Client: The target is the FeoA domain protein from Corynebacterium durum.

Target sequence: MGANAHSMDDFPLITVPIGNECVLSPINSDLIAPDIKRRLAELGLRPGVHVSVVQKTSGGGRVIRIHNTRYALDRRTASSIKVHSVKTGGEQ

Starting nanobody sequence: EVQLLESGGGLVQPGGSLRLSCAASGFTYEYSADSWVRQAPGKGPEWVSGINQDSSIIYYADSVQGRFTISRDNSKNTLYLQMNSLRAEDTAVYYCARQYGGPPVMVLDDDAIDSRGQGTLVTVSS

Co-folded model of the target and the binder:
Amino acid sequence: MGANAHSMDDFPLITVPIGNECVLSPINSDLIAPDIKRRLAELGLRPGVHVSVVQKTSGGGRVIRIHNTRYALDRRTASSIKVHSVKTGGEQ
Amino acid sequence: EVQLLESGGGLVQPGGSLRLSCAASGFTYEYSADSWVRQAPGKGPEWVSGINQDSSIIYYADSVQGRFTISRDNSKNTLYLQMNSLRAEDTAVYYCARQYGGPPVMVLDDDAIDSRGQGTLVTVSS
């Protein structure tokens, strides 16, 4: 497999509206270094976890929440992480 | 490790301003404090603001957005918090904190704190 694959359902975390939830997709992007992928996984940012998008940062990144822990991500990382919808057309 | 010293607290009227400083000393200048956390009497800690080493991440809690400005001077290993339009609910002991790790993620959790100072008291009262 030569390129990162993502389904029609996957989209960048950075496109998720503030206040919405999403589910982390597998991180296969070449834009994220292996050490960073490992750190994210160690912090609980694993495929299948539910993520709430809480705020934008001043640099265009995002603050997300998983369980009781919040993480501030820079714009590049938030753009590189893929997610998919929890529910279509519903509300949280 | 890092020794952190907060200063700049005091008594101020509602609507007033204060500027907090956090000096790091005693060792490595790769990291100084990167976060401000406050604790009101009888409450748990609240993450107020954070700025990572290269300033690619700047965070403000909703309760202070637009009123507080975090900044850093890496040449002096000093972290600042400019607090404007202060309200009674801002009354707290303010701590600067250093957490492990750097870009691309800041963890906004007490368990990630590597170091914190003794705190500086801010009292907002008529």

Consultant: All structures and effects discussed here come from computation, not from experiment.

Client: Does P104V/V107G in the binder hurt or help binding to the target?

Consultant: It is predicted to hurt, so the starting design remains our reference. There, in CDR3, P104 rests against target I36 and T77 and shares a backbone hydrogen bond with target D74, while V107 covers target L43 and Y71. The variant has no reliable pose. Glycine plausibly strips away nonpolar contact, but the two edits cannot be judged separately.

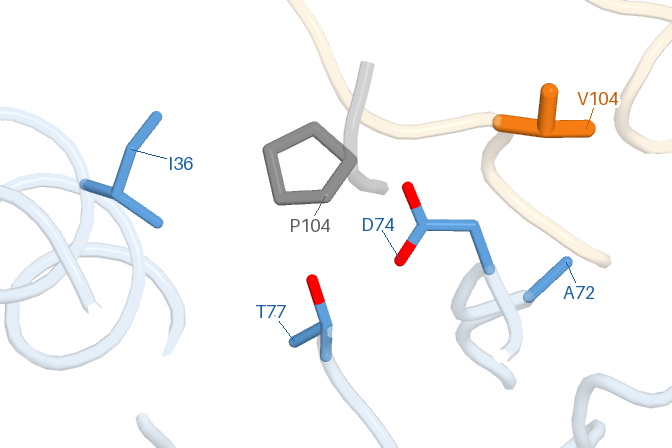
P104V overlaid on the reference pose near target I36, A72, D74 and T77, with the old side chain gray, the new one orange and target residues blue. The close-ups each come from a single predicted structure, whose polar contacts are dashed; only those that persist from model to model count as bonds in the text.

Client: Does V107Q/L108E leave binding intact?

Consultant: No, it severely impairs predicted binding. Binder L108 normally lies against target R70, and their backbones hydrogen-bond. Glutamate might look like a partner for that arginine, but no dependable pose emerges. Making two neighboring hydrophobic residues polar probably raises the cost of burying them.

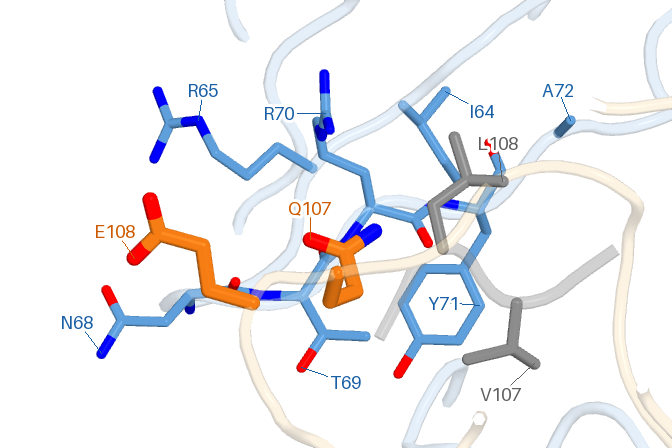
V107Q/L108E overlaid on the reference pose, beside target T69, R70, Y71 and A72.

Client: Is I58S/P104K an upgrade?

Consultant: No, a predicted downgrade. In the reference, CDR2 residue I58 touches target loop residue S58 and bonds to its backbone. Serine offers less surface there, and lysine brings a charge to the spot beside target I36 and T77. Either could be responsible, and the new contacts are uncertain.

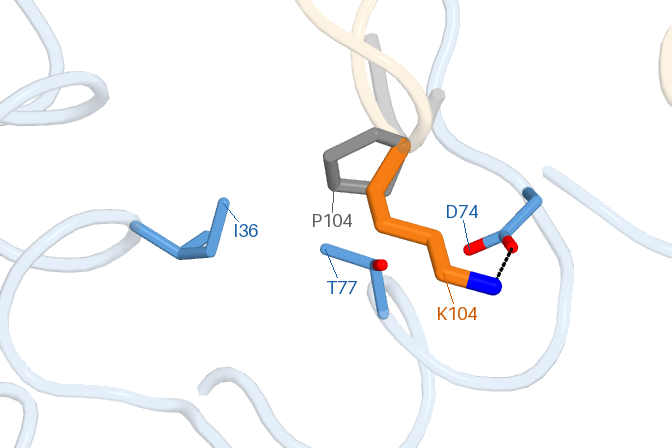
P104K with target I36, D74 and T77.

Client: If you tried I58P/Y59R in the binder, what outcome would you anticipate?

Consultant: A decline in predicted binding. Binder Y59 sits against target strand residues Q55 and V63, and arginine replaces its ring with a flexible, charged chain. Proline removes a backbone NH and could disturb the pairing with target S58. Without a settled pose, both explanations are inferences.

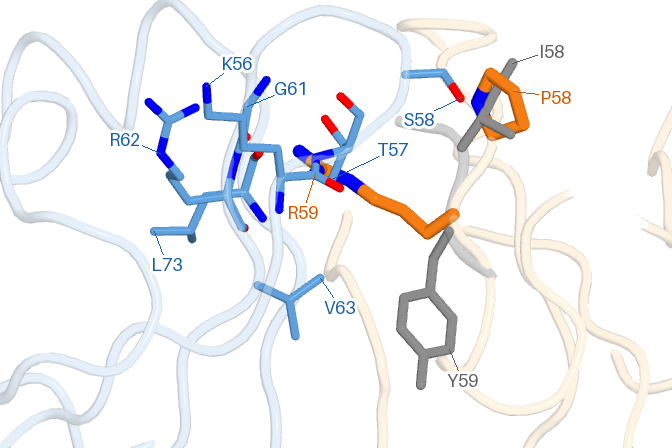
I58P/Y59R overlaid on the reference pose, near target T57, S58, R62 and V63.

Client: Does L108Q leave binding unchanged?

Consultant: No, computed binding drops steeply, and there is no trustworthy pose. Glutamine has the same backbone groups for bonding to target R70, so the side chain appears to matter. Leucine probably suits the nonpolar stretch of that arginine and may shield the backbone bond from water.

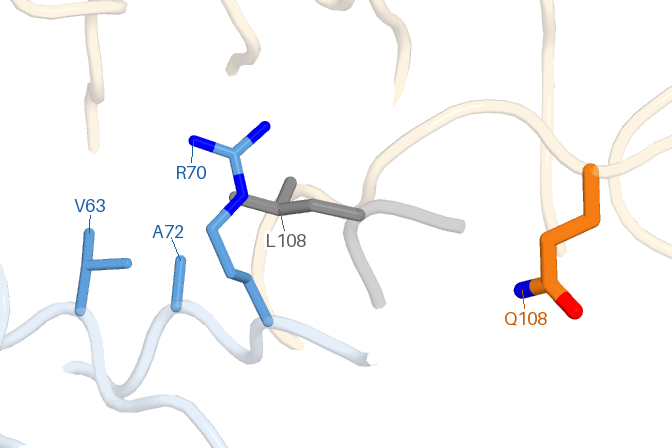
L108Q overlaid on the reference pose, near target V63, R70 and A72.

Client: Say whether V107I/L108K hurts or helps binding.

Consultant: It hurts badly in the prediction, and the binder cannot be placed reliably. Isoleucine is a modest enlargement beside target L43 and Y71, whereas lysine puts a positive charge next to target R70. Given L108Q, I suspect the lysine, though this pair does not clear the isoleucine.

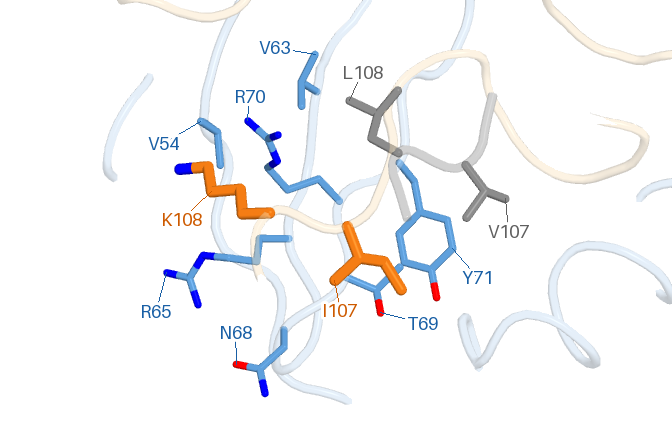
V107I/L108K overlaid on the reference pose, near target V63, R65, R70 and Y71.

Client: Does S56H leave binding intact?

Consultant: No, it is expected to impair binding. S56 in CDR2 only grazes target D74, so the old contacts explain little, and the new ones are unresolved. A bulky ring may be hard to accommodate at this edge.

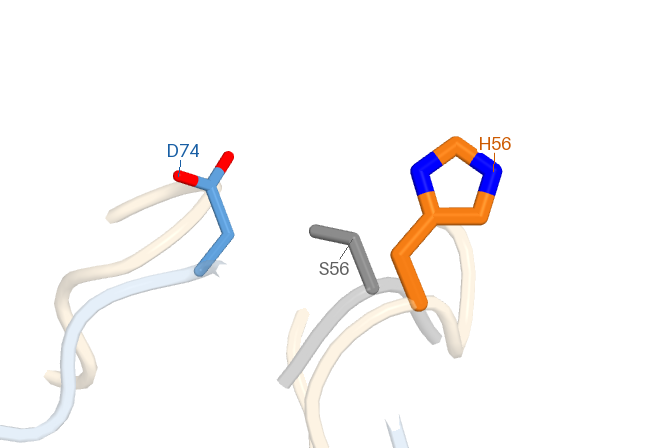
S56H overlaid on the reference pose, beside target D74.

Client: Is V107W an upgrade?

Consultant: No, a major predicted downgrade, with no credible pose. Valine fits against target L43, on a helix, and Y71, on a strand. Tryptophan is also hydrophobic but much larger, so I infer that room is limited where these two elements meet.

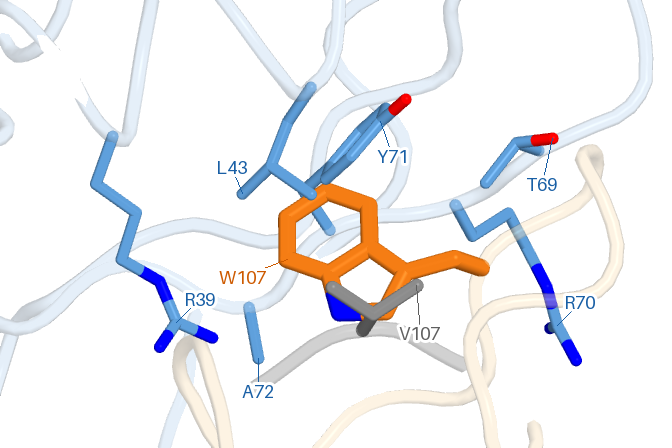
V107W overlaid on the reference pose, near target R39, L43 and Y71.

Client: What would you anticipate from I58H?

Consultant: A decline in modelled binding. The reference isoleucine leans on target S58 alongside their backbone bond. A flatter, more polar histidine might support that arrangement less well, but its placement is too uncertain to say.

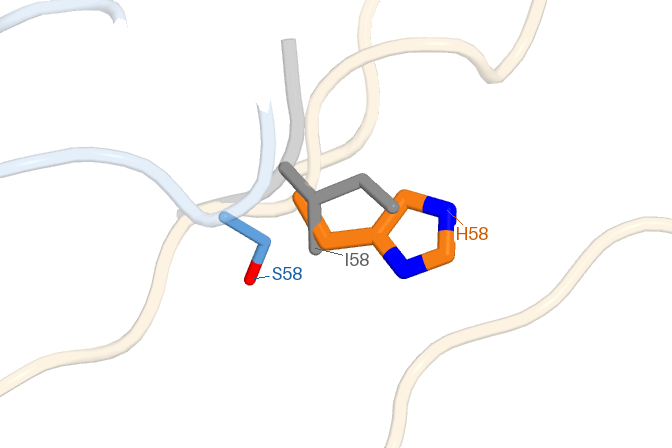
I58H overlaid on the reference pose, beside target S58.

Client: Does I57R/G102Q leave binding unchanged?

Consultant: No, computed binding goes down. Binder I57 lies across target A72, L73 and D74, while G102 in CDR3 has no steady partner. Arginine could in principle pair with that aspartate, but no reliable pose supports it. Losing isoleucine's compact nonpolar surface may be the cost, although glutamine could contribute.

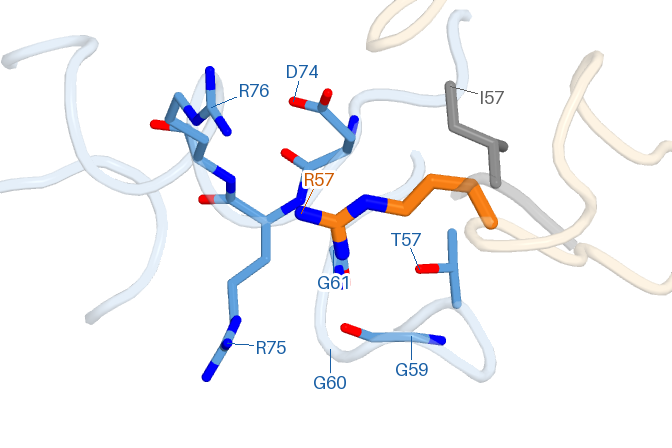
I57R overlaid on the reference pose, near target D74, R75 and R76.

Client: Does Y59F/V105E hurt or help?

Consultant: It is predicted to hurt greatly, leaving the pose undefined. Binder V105 nestles among target L40, Y71 and L73, a hydrophobic patch where burying a carboxylate should be expensive. That seems a likelier cause than losing the tyrosine hydroxyl near target Q55 and V63, but neither edit is isolated.

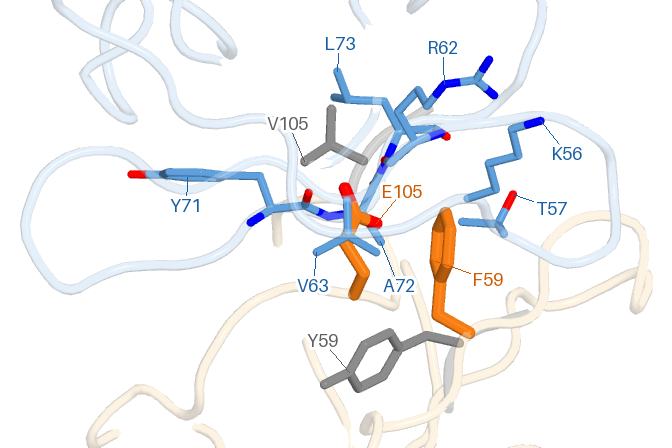
Y59F/V105E overlaid on the reference pose, near target V63, Y71 and L73.

Client: Does G102P/P104V leave binding intact?

Consultant: Yes, and it greatly improves predicted binding, so this design becomes the reference. Where glycine had no steady contact, P102 meets target helix residues R39 and L43. V104 keeps the backbone bond to target D74 and the contact with T77, though not with I36. Proline may both add nonpolar surface and stiffen CDR3. P104V also appears in the unfavorable pair with V107G, so its own contribution is unclear.

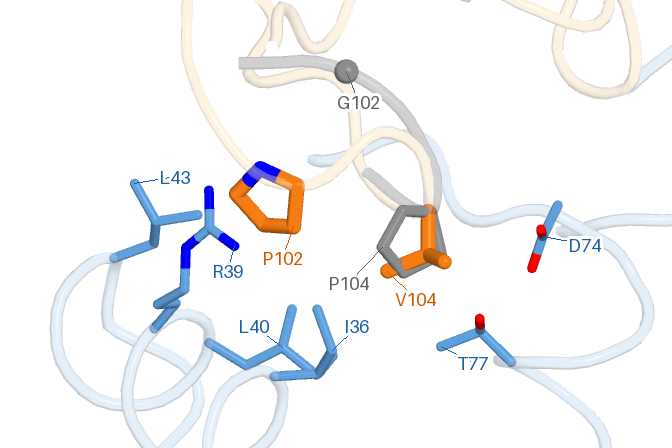
G102P/P104V with target I36, R39, L43, D74 and T77.

Client: Is I58F an upgrade on that reference?

Consultant: No, more of a sidegrade by prediction. In this background, binder I58 only brushes target T57 and S58, and phenylalanine does the same, so the ring seems to find little to grip. Binder D54 also comes close to the like-charged target D74. The edit is not kept.

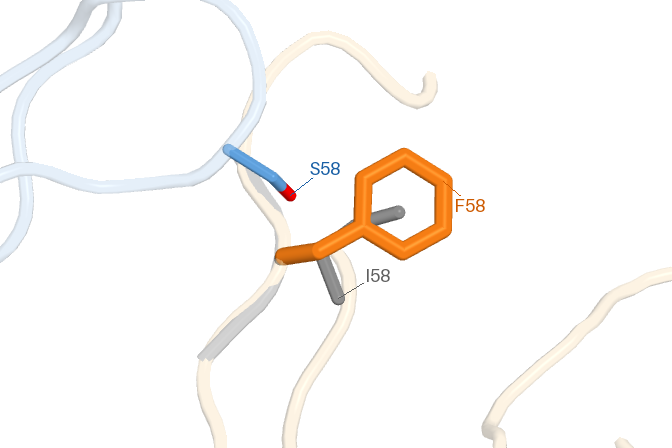
I58F with target S58.

Client: If you tried V105I, what would you expect?

Consultant: Essentially no change in predicted binding. Isoleucine retains target L40, Y71 and L73 and also reaches L43 and L45, while binder I58 settles against target S58. The patch apparently accepts a slightly larger aliphatic group, but the added contacts bring no clear benefit. The reference keeps valine.

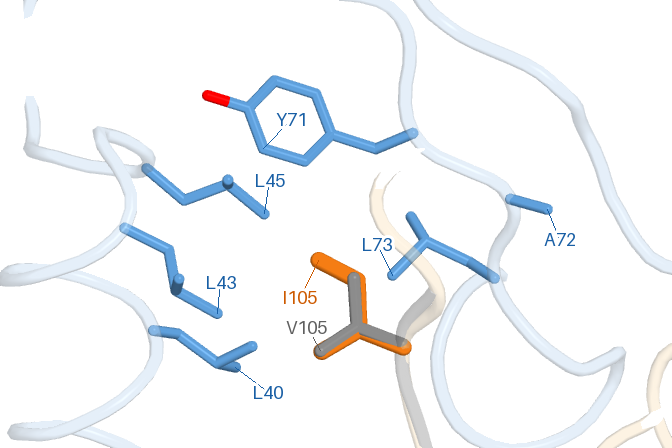
V105I with target L40, L43, L45, Y71 and L73.

Client: Does P102G/L108I leave binding unchanged?

Consultant: No, modelled binding goes down. Glycine gives up target R39 and L43, and I108 holds on to target R70 but loses V63. Binder I58, Y100 and M106 gain contacts with target S58, L43 and A72, respectively, without making up the difference. This fits a useful role for P102, though L108I may share the blame.

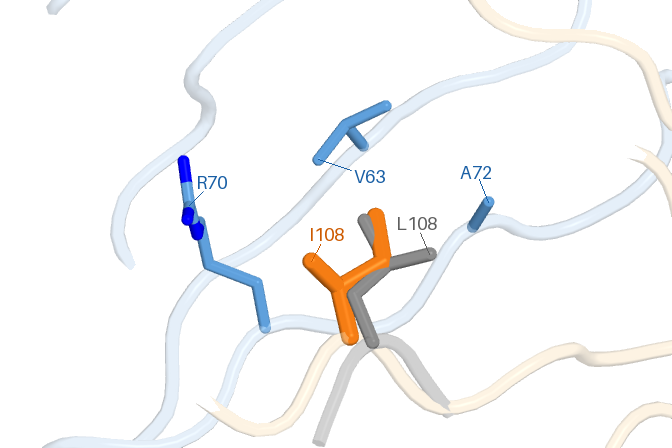
L108I with target V63, R70 and A72.

Client: Say whether S56D/P102N hurts or helps.

Consultant: It hurts, according to the prediction. Binder D56 places a negative charge near target D74, which serine only skimmed. N102 still touches target L43 but not R39, and binder V105 loses target L40. Repulsion and poorer helix contact could both matter, despite new contacts from binder I58 and M106 to target S58 and A72.

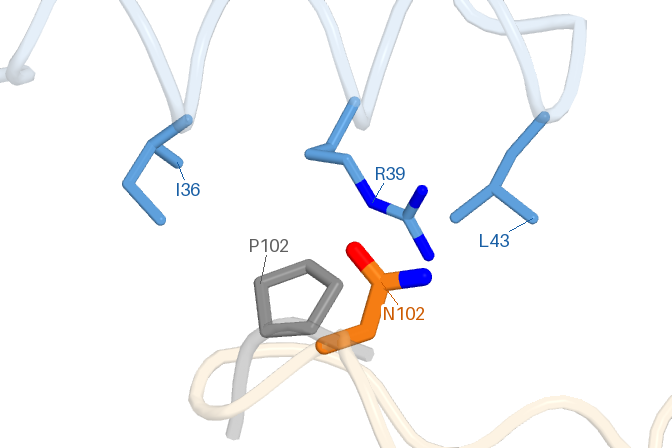
P102N with target I36, R39 and L43.

Client: Does M106I leave binding intact?

Consultant: Yes, and it improves computed binding, making this the new reference. Position 106 keeps its backbone bond to target A72, and the gains lie elsewhere. The backbone of binder G101 now hydrogen-bonds to target R39, and binder D109 both touches and hydrogen-bonds to target T69. Beta-branched isoleucine favors an extended backbone, which may help align CDR3 along the target strand.

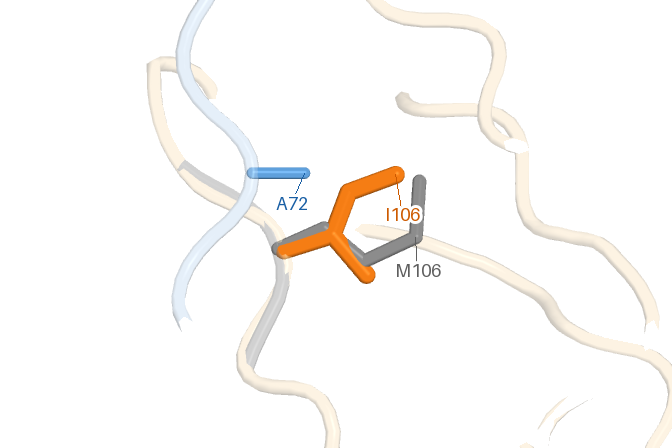
M106I with target A72.

Client: Is P103M an upgrade?

Consultant: No, a predicted sidegrade, and it is not carried forward. Binder P103 makes only glancing contact with target I36, and methionine finds no lasting partner. This side chain seems to contribute little to the interface.

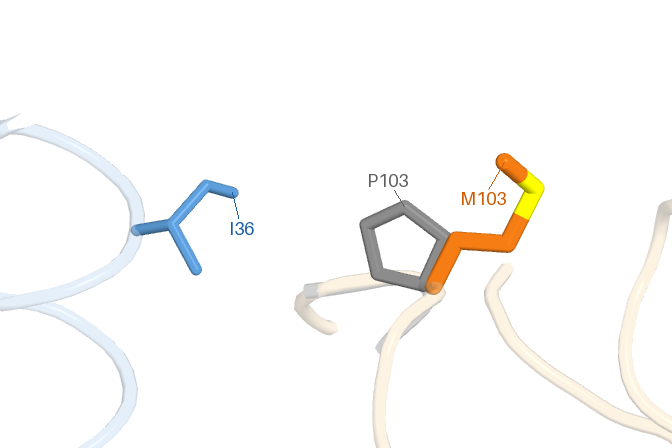
P103M with target I36.

Client: Which design ranks best overall?

Consultant: The one carrying G102P/P104V/M106I, numbered sequentially along the chain. It is predicted to bind far better than the start, and its interface is modelled with confidence.

Its sequence is: EVQLLESGGGLVQPGGSLRLSCAASGFTYEYSADSWVRQAPGKGPEWVSGINQDSSIIYYADSVQGRFTISRDNSKNTLYLQMNSLRAEDTAVYYCARQYGPPVVIVLDDDAIDSRGQGTLVTVSS

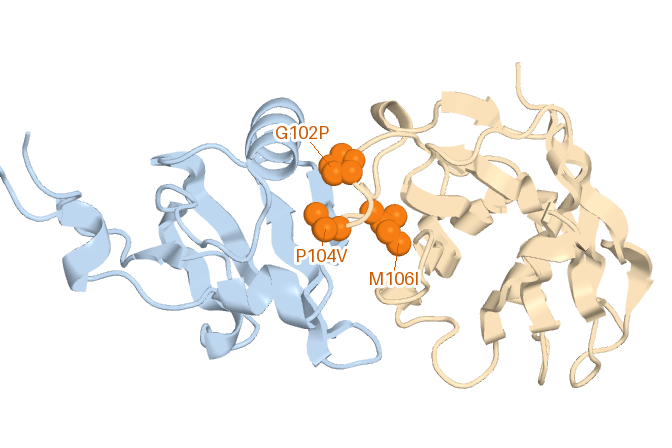
The whole final complex, with the target pale blue, the binder pale orange and the side chains of G102P/P104V/M106I as orange spheres.

Client: What does this target want from a binder?

Consultant: The predictions favor a CDR3 that runs along the target strand, with binder I106 and L108 bonding backbone to backbone with target A72 and R70. Compact hydrophobic side chains fill in around it: valine or isoleucine at 105 for target L40, Y71 and L73, valine at 107 for target L43 and Y71, and leucine at 108 against target R70. Binder P102 and V104, favored as a pair, cover the helical surface formed by target I36, R39, L40, L43 and T77.

In CDR2, the favored design keeps I57 against target A72 through D74, I58 paired with target S58, and aromatic Y59 on target Q55 and V63. Hydrogen bonds complete the interface, from binder S56, Y59, Y60, G101 and D109 to target D74, R70, Q55, R39 and T69, respectively.

The predictions argue against a polar residue at binder position 108, a large ring at 107, and histidine at 56 or 58. Less directly, paired edits warn against charge at 105, glycine or glutamine at 107, and an acid next to target D74. Extra bulk at 58, 103 or 105 earns no predicted gain, so fit appears to count for more than size.